# A nanobody against a Micrococcaceae response regulator

The target was a response regulator transcription factor from Micrococcaceae, possibly a single domain of it: MPEDASRSEAYSLTAREHEILQLLGRGLTGVATGHLLGIGPRTVAKHLEHTYAKLGCTNRIDPLRRLRAE

The starting nanobody, numbered sequentially along its chain, was: QVQLVESGGGLVQAGGSLRLSCAASGFTSDNRFTWWYRQAPGKEREWVAAIAYISGNTWYADSVKGRFTISRDNAKNTVYLQMNSLKPEDTAVYYCNVLLLLGGGRVLAYWGQGTQVTVSA

Modelled complex:
Amino acid sequence: MPEDASRSEAYSLTAREHEILQLLGRGLTGVATGHLLGIGPRTVAKHLEHTYAKLGCTNRIDPLRRLRAE
Amino acid sequence: QVQLVESGGGLVQAGGSLRLSCAASGFTSDNRFTWWYRQAPGKEREWVAAIAYISGNTWYADSVKGRFTISRDNAKNTVYLQMNSLKPEDTAVYYCNVLLLLGGGRVLAYWGQGTQVTVSA
Repeated sequence: MPEDASRSEAYSLTAREHEILQLLGRGLTGVATGHLLGIGPRTVAKHLEHTYAKLGCTNRIDPLRRLRAE
Repeated sequence: QVQLVESGGGLVQAGGSLRLSCAASGFTSDNRFTWWYRQAPGKEREWVAAIAYISGNTWYADSVKGRFTISRDNAKNTVYLQMNSLKPEDTAVYYCNVLLLLGGGRVLAYWGQGTQVTVSA
């Protein structure tokens, strides 16, 4: 098997998670995002934390799910 | 082809500093985020910091606020994690990931191989 230098995986975020990321990526602060969406800035931060954790949990990062060549 | 190359890990004494780099190539869309996770042996992985490509907005886990700084050099397609005032509990493998936002709620995540950071007491 050829060795990959980098890998990709496609995900579908919840509508709220994707909405938050798009707003933050375009320059809104967490506070401004929360105001626009009707939620507190702590809640925005929790969505981001969950989103980043969810998307960072790949097979190559998770030592319990490391693939074995067998 | 998209590639992510992590570098800058190593051994450092407590109180010291390191700068990690994540060089990205092959991306054609600016609608993306770069982030760092870390994982120590026998521990759960921990989200560390993120930065948006377009806006430059940054986010930090509470455990690293005030000590770590994420930044970028868009001309080099490189994101940096400056780690100051390092503690032994910062010892981990640090992973760089890129999240590319597509339409319709779809996201592509890219990841690297990780770079080891060891902080001795």

All structures and changes in binding described here were predicted by computation, not measured.

## CDR2 and its neighbouring loops

Trial 1, Ser55Thr/Trp59Gln, was inferior by the score to the incumbent, the best design so far. In CDR2, Ser55 had made a backbone hydrogen bond with target Gly25 and lain against Arg26, while Trp59 covered target Leu24. The variant had no reliable pose, but glutamine plausibly made a poorer partner for leucine than a broad aromatic ring.

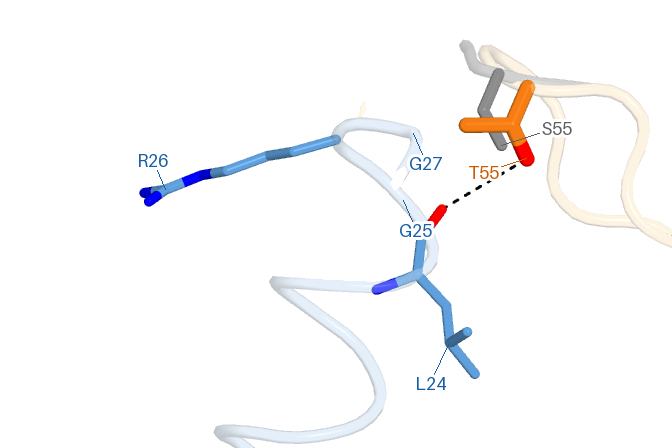
Ser55Thr near target Gly25 and Arg26, with the old side chain gray, the new one orange and target residues blue. Each close-up shows one of several predicted models, with close polar atoms joined by dashes; the discussion ignores those that don't recur across predictions.

Ala50Tyr/Trp59Tyr, trial 2, also scored as inferior. Ala50 in CDR2 had lacked a steady contact, and neither tyrosine could be placed confidently. Added bulk at 50 or a smaller ring over target Leu24 may have been responsible.

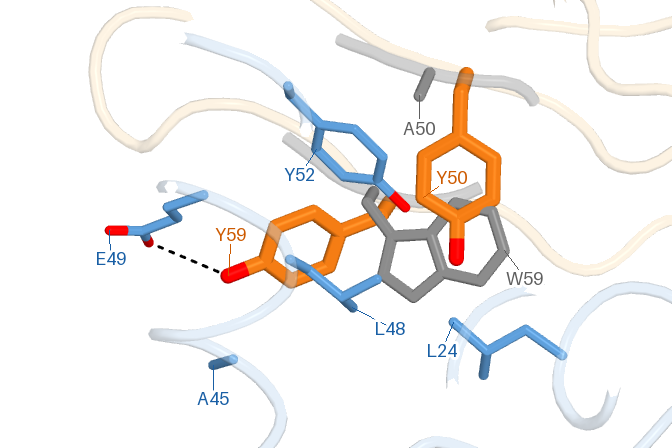
Ala50Tyr and Trp59Tyr near target Leu24, Leu48 and Tyr52.

Trial 3 brought Leu101Ile/Arg106Ser to CDR3 and left the score about level, so the incumbent stayed. Leu101 had rested on target Leu21 and Gln22, whereas Arg106 only grazed target Tyr11 and His18. Isoleucine preserved hydrophobic character, though the new contacts were uncertain.

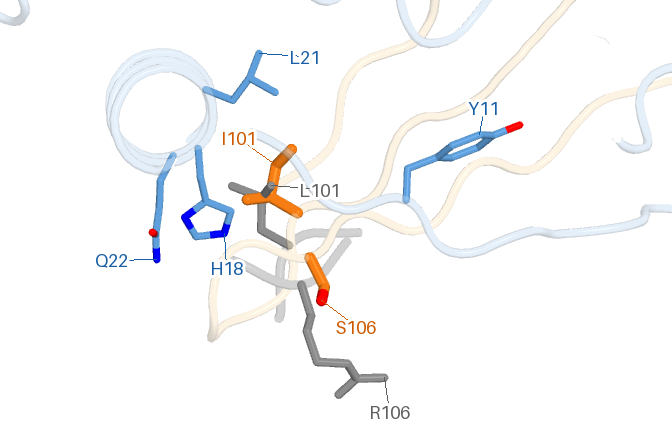
Leu101Ile and Arg106Ser beside target Tyr11, His18, Leu21 and Gln22.

In trial 4, Phe33Ser/Arg106Pro proved inferior, with no dependable pose. Serine removed the CDR1 ring that had covered target Leu21 and Gly25, while proline restricted the CDR3 backbone. Either could have been costly.

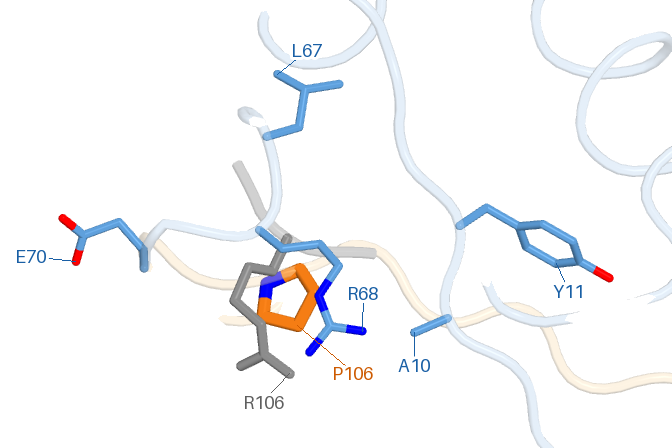
Arg106Pro with target Ala10 and Tyr11.

The score put trial 5, Ser55Asp/Gly105Glu/Tyr110Lys, below the incumbent. Gly105 had formed a backbone hydrogen bond with target Leu13, and Tyr110 had leaned on target Ser8. Three charges thus replaced neutral contact residues, perhaps too costly to strip of water, and no convincing pose emerged.

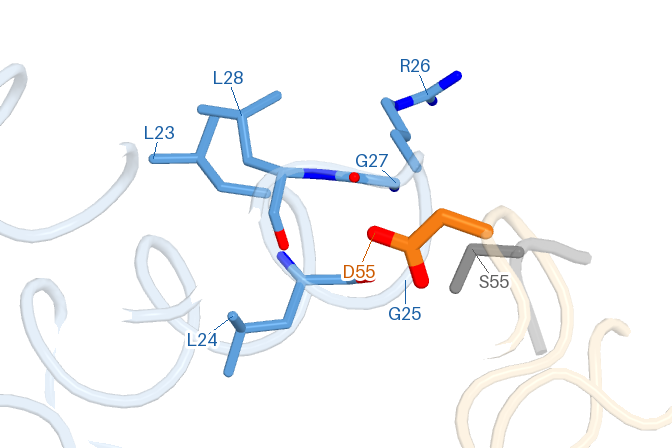
Ser55Asp near target Gly25 and Arg26, with the variant laid onto the earlier pose.

Trial 6, Ala52Phe/Leu101Ile, was inferior and its placement unresolved. Ala52 in CDR2 had sat against target Gly25. Because Leu101Ile had been tolerated in trial 3, albeit with another partner, suspicion fell on phenylalanine crowding a space suited to a methyl group.

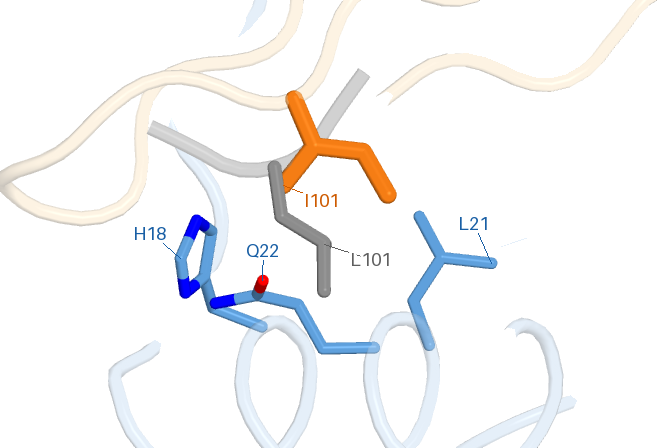
Leu101Ile beside target His18, Leu21 and Gln22.

Ser55Asp/Asn57Ser came out inferior in trial 7. Asn57 in CDR2 had hydrogen-bonded to the backbone of target Leu24, which the shorter serine might not reach. Any attraction between Asp55 and target Arg26 remained speculative without a trustworthy pose.

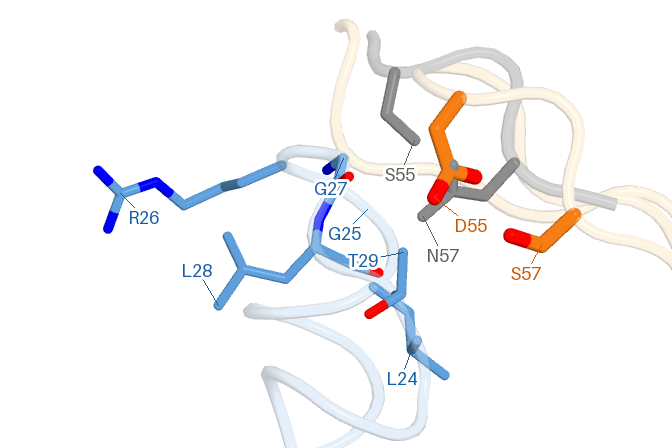
Ser55Asp and Asn57Ser along target Leu24 to Thr29.

Trial 8 combined Asn31Leu/Arg106Lys and was likewise inferior by the score. Asn31 in CDR1 had merely brushed target Gln22, and Arg106 was similarly peripheral. These faint contacts did not explain the loss, and the variant's own were undetermined.

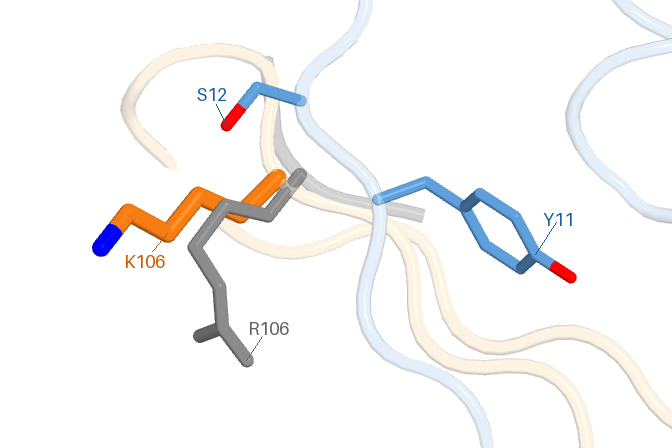
Arg106Lys near target Tyr11 and Ser12.

For trial 9, Ser55Asp/Trp59Ile, the result was inferior, again without a settled pose. Isoleucine offered target Leu24 a hydrophobic partner, but a much smaller one than tryptophan. Its effect could not be separated from that of the charge placed beside target Gly25.

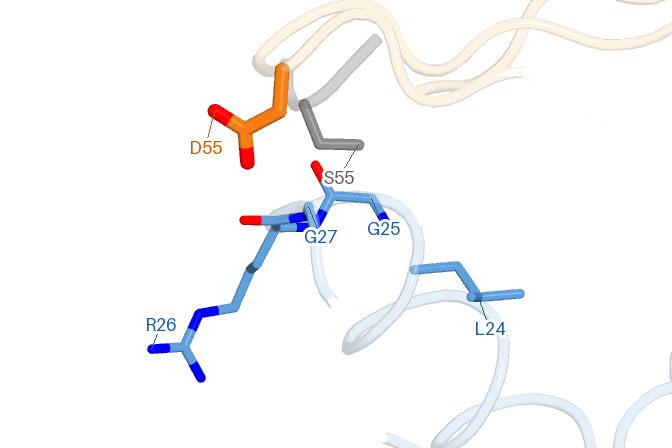
Ser55Asp beside target Leu24, Gly25 and Arg26.

## CDR1 and the CDR3 strand

Phe33Ile/Val107Asn/Tyr110Asn, trial 10, scored about even with the incumbent and was not adopted. The nanobody took a different pose, with Ile33 against target Glu49 and Tyr52 instead of Leu21 and Gly25. Val107 had paired with the backbone of target Tyr11 and touched Leu13, but neither new asparagine held a steady contact. A similar score therefore concealed a different interface.

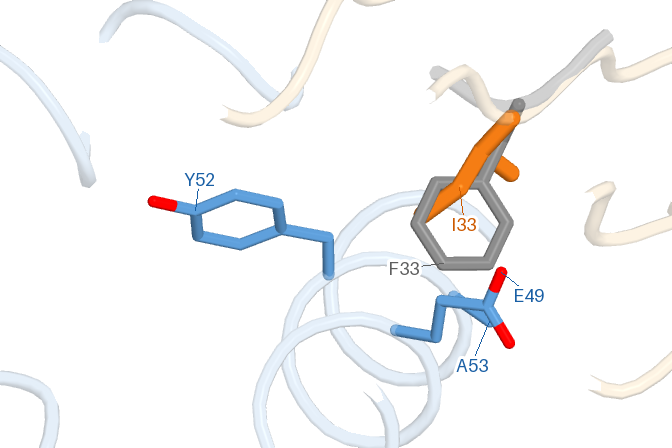
Phe33Ile near target Glu49 and Tyr52, with the old binder laid onto the new pose.

Trial 11, Phe33Leu/Leu102Tyr, was inferior and could not be positioned reliably. Leucine may have covered target Leu21 and Gly25 less well than phenylalanine. Leu102 in CDR3 had bonded to target His18 through its backbone, so the effect of a new side chain there was unclear.

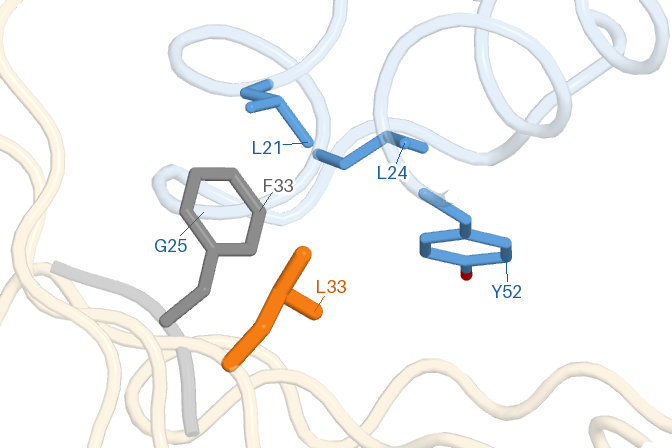
Phe33Leu near target Leu21, Gly25 and Tyr52.

Trial 12, Val107Ala/Ala109Thr, was superior by the score and became the incumbent. Both positions kept their backbone hydrogen bonds, 107 to target Tyr11 and 109 to target Glu9. Ala107 still touched target Leu13, while the larger Thr109 reached target Leu55 as well as Tyr11.

The pose shifted. Binder Asn31 gained a hydrogen bond to target Gln22, and binder Trp35 and Tyr37 gained contacts with target Leu21 and Leu55, respectively. Backbone bonds from binder Gly105 to target Leu13 and from binder Trp111 to target Arg7 were lost. Redistributing bulk along the strand may have seated the nanobody better.

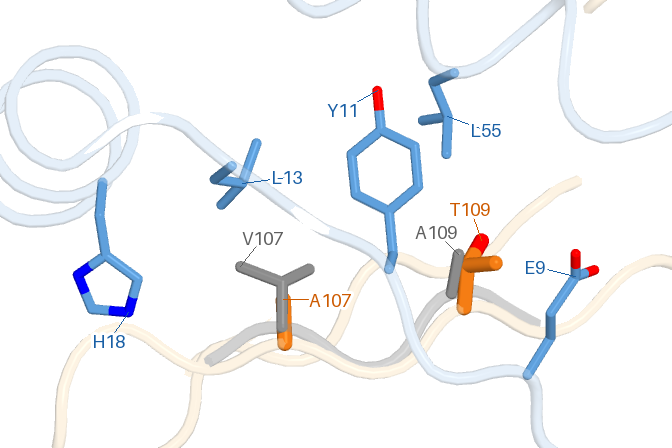
Val107Ala and Ala109Thr with target Glu9, Tyr11, Leu13 and Leu55.

## CDR2 and CDR3 contacts

Against this incumbent, Ser55Tyr/Tyr110Val in trial 13 was far inferior. Ser55 had engaged the backbone of target Gly25 through both its own backbone and its hydroxyl, and Tyr110 had lain along target Arg7 and Ser8. No credible pose remained, but tyrosine probably could not reproduce serine's short-range bond, and valine offered less surface.

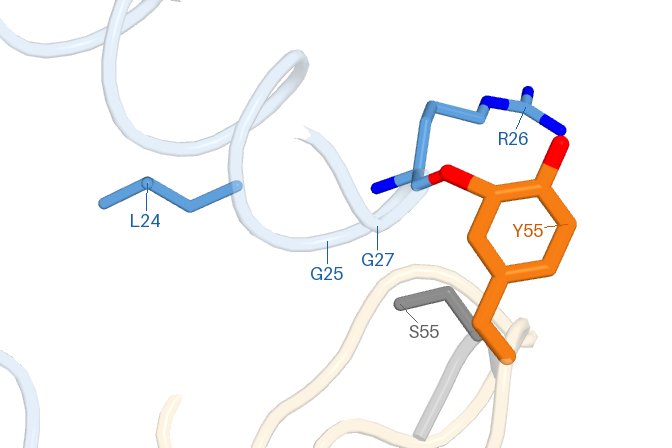
Ser55Tyr near target Gly25 and Arg26.

Trial 14, Asn57Gln/Asn97Leu/Leu108Thr, also fell far below the incumbent by the score. Asn57 had only skimmed target Leu24, Gly27 and Leu28. In CDR3, Asn97 had touched target Leu55, and Leu108 target Ser8. Leucine at 97 might seem a natural match for another leucine, but the pose was uncertain and the old contacts singled out no cause.

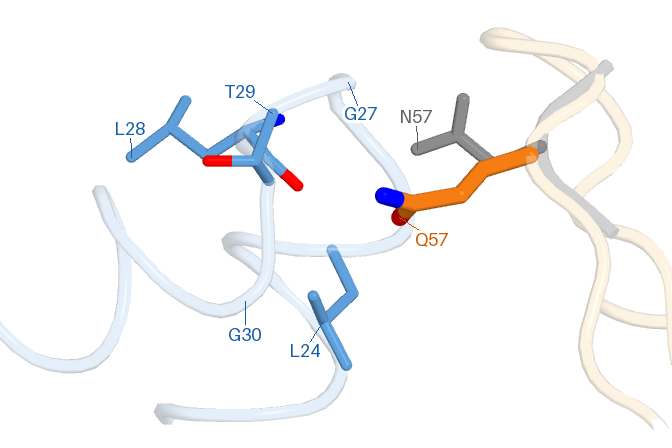
Asn57Gln beside target Leu24, Gly27 and Leu28.

With Asn57Gly/Leu101Arg, trial 15 was far inferior and lacked a well-defined pose. Leu101 had nestled among target His18, Leu21 and Gln22, where partly burying a charge would probably be unfavorable. Glycine meanwhile removed the amide at 57 and could have loosened CDR2.

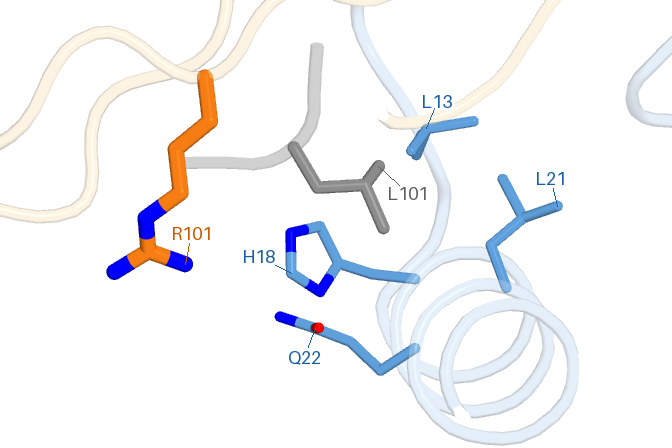
Leu101Arg near target His18, Leu21 and Gln22, with the variant laid onto the earlier pose.

Leu101Met/Arg106His earned a superior score in trial 16 and was carried forward. Met101 kept leucine's three partners and added target Leu13, suggesting that a longer, flexible, uncharged chain suited this site. His106 only grazed target Tyr11, giving up the bond from Arg106's backbone to target His18, and binder Leu102 lost its bond to His18 too. In exchange, binder Gly105 regained its backbone bond with target Leu13, and binder Trp35 reached target Leu48. Neither mutation was tested alone.

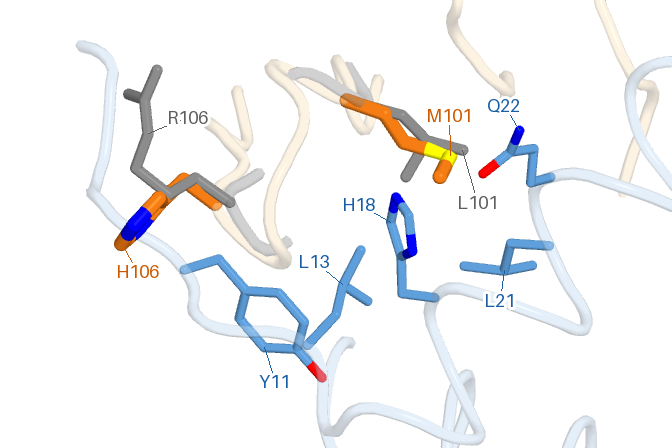
Leu101Met and Arg106His among target Tyr11, Leu13, His18, Leu21 and Gln22.

Trial 17, Ile54Glu/Gly105Ser/Tyr110Trp, was superior and replaced the incumbent. Glu54 in CDR2, like isoleucine before it, hardly met target Gly25, and Ser105 preserved the backbone bond with target Leu13. Trp110 retained the contacts with target Arg7 and Ser8, spread onto Ser6 and hydrogen-bonded to its backbone. The larger ring, with its NH donor, was the likeliest contributor, though it was not isolated. Elsewhere, binder Asn57 settled against target Gly27, while binder Tyr37 left target Leu55.

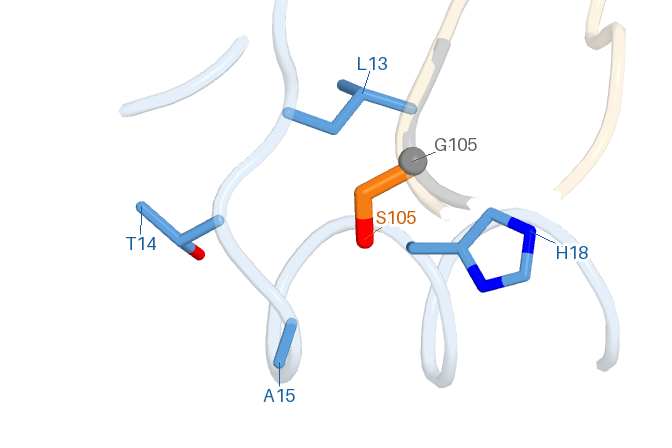
Gly105Ser near target Leu13, Thr14 and His18.

The score for trial 18, Asn57Tyr/Ala107Val, was far inferior. Asn57 had by then been bonding to the backbones of target Leu24 and Leu28. Tyr57 instead lay against Leu24 and Thr29 and bonded to the backbone of target Gly30. Val107 kept its pairing with target Tyr11 and added contact with Leu13.

Binder Ser105, His106 and Leu108 picked up target His18, Ser12 and Ala10, respectively. However, binder Trp35 lost target Leu48, Asn97 lost target Leu55, and Leu99 lost target Tyr11. The two bulkier residues may have traded central packing for peripheral contacts.

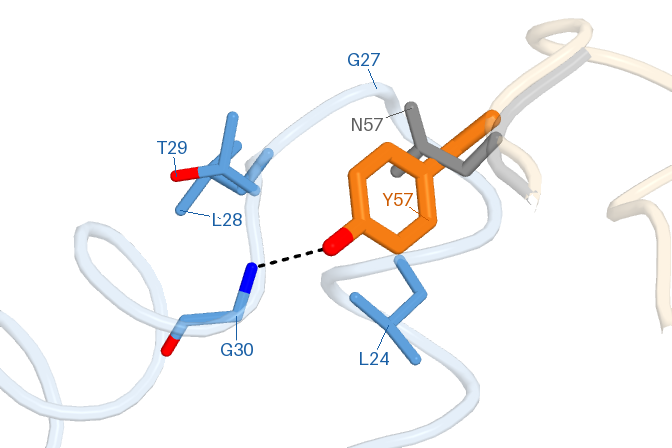
Asn57Tyr beside target Leu24, Leu28, Thr29 and Gly30.

## The whole interface

The best design came from trial 17 and carried Ile54Glu/Leu101Met/Gly105Ser/Arg106His/Val107Ala/Ala109Thr/Tyr110Trp. It was far superior to the start by the score, with a moderately confident predicted interface.

Its sequence was: QVQLVESGGGLVQAGGSLRLSCAASGFTSDNRFTWWYRQAPGKEREWVAAIAYESGNTWYADSVKGRFTISRDNAKNTVYLQMNSLKPEDTAVYYCNVLLMLGGSHALTWWGQGTQVTVSA

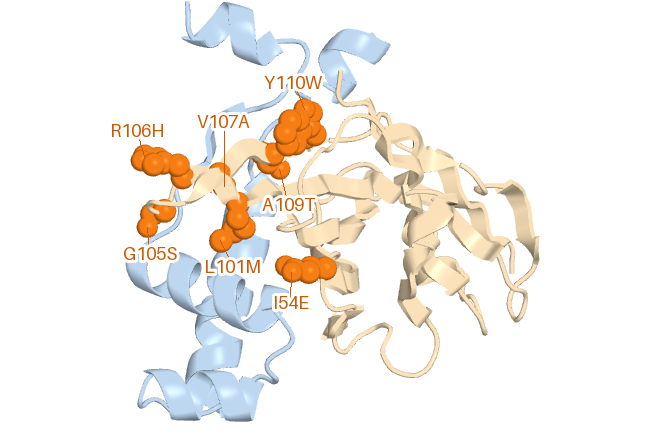
The final complex, with the target pale blue, the binder pale orange and side chains that differ from the start as orange spheres.

The predictions favored a CDR3 strand pairing through its backbone with target Glu9, Tyr11 and Leu13, using small side chains: Thr109, Ala107 and Ser105. They favored flexible, nonpolar Met101 among target Leu13, His18, Leu21 and Gln22, and broad Trp110 over target Ser6 to Ser8.

The target's helical surface was met by aromatic residues: Phe33 on Leu21 and Gly25, Trp35 on Leu21, Leu48, Tyr52 and Leu55, and Trp59 on Leu24 and Leu48. Binder Asn97 and Leu99 also covered target Leu55, while framework Tyr37, Trp47 and Trp111 engaged the target between Tyr52 and Asn59. Around target Leu24 to Leu28, the models favored compact Ala52 and the short hydrogen-bonding side chains of Ser55 and Asn57.

The predictions argued against replacing Ser55, Asn57 or Trp59, shrinking the rings at 33 or 110, adding bulk at 52 or 107, and placing charge at 101, 105 or 110. Since every trial combined mutations, these preferences remained inferences about the individual positions.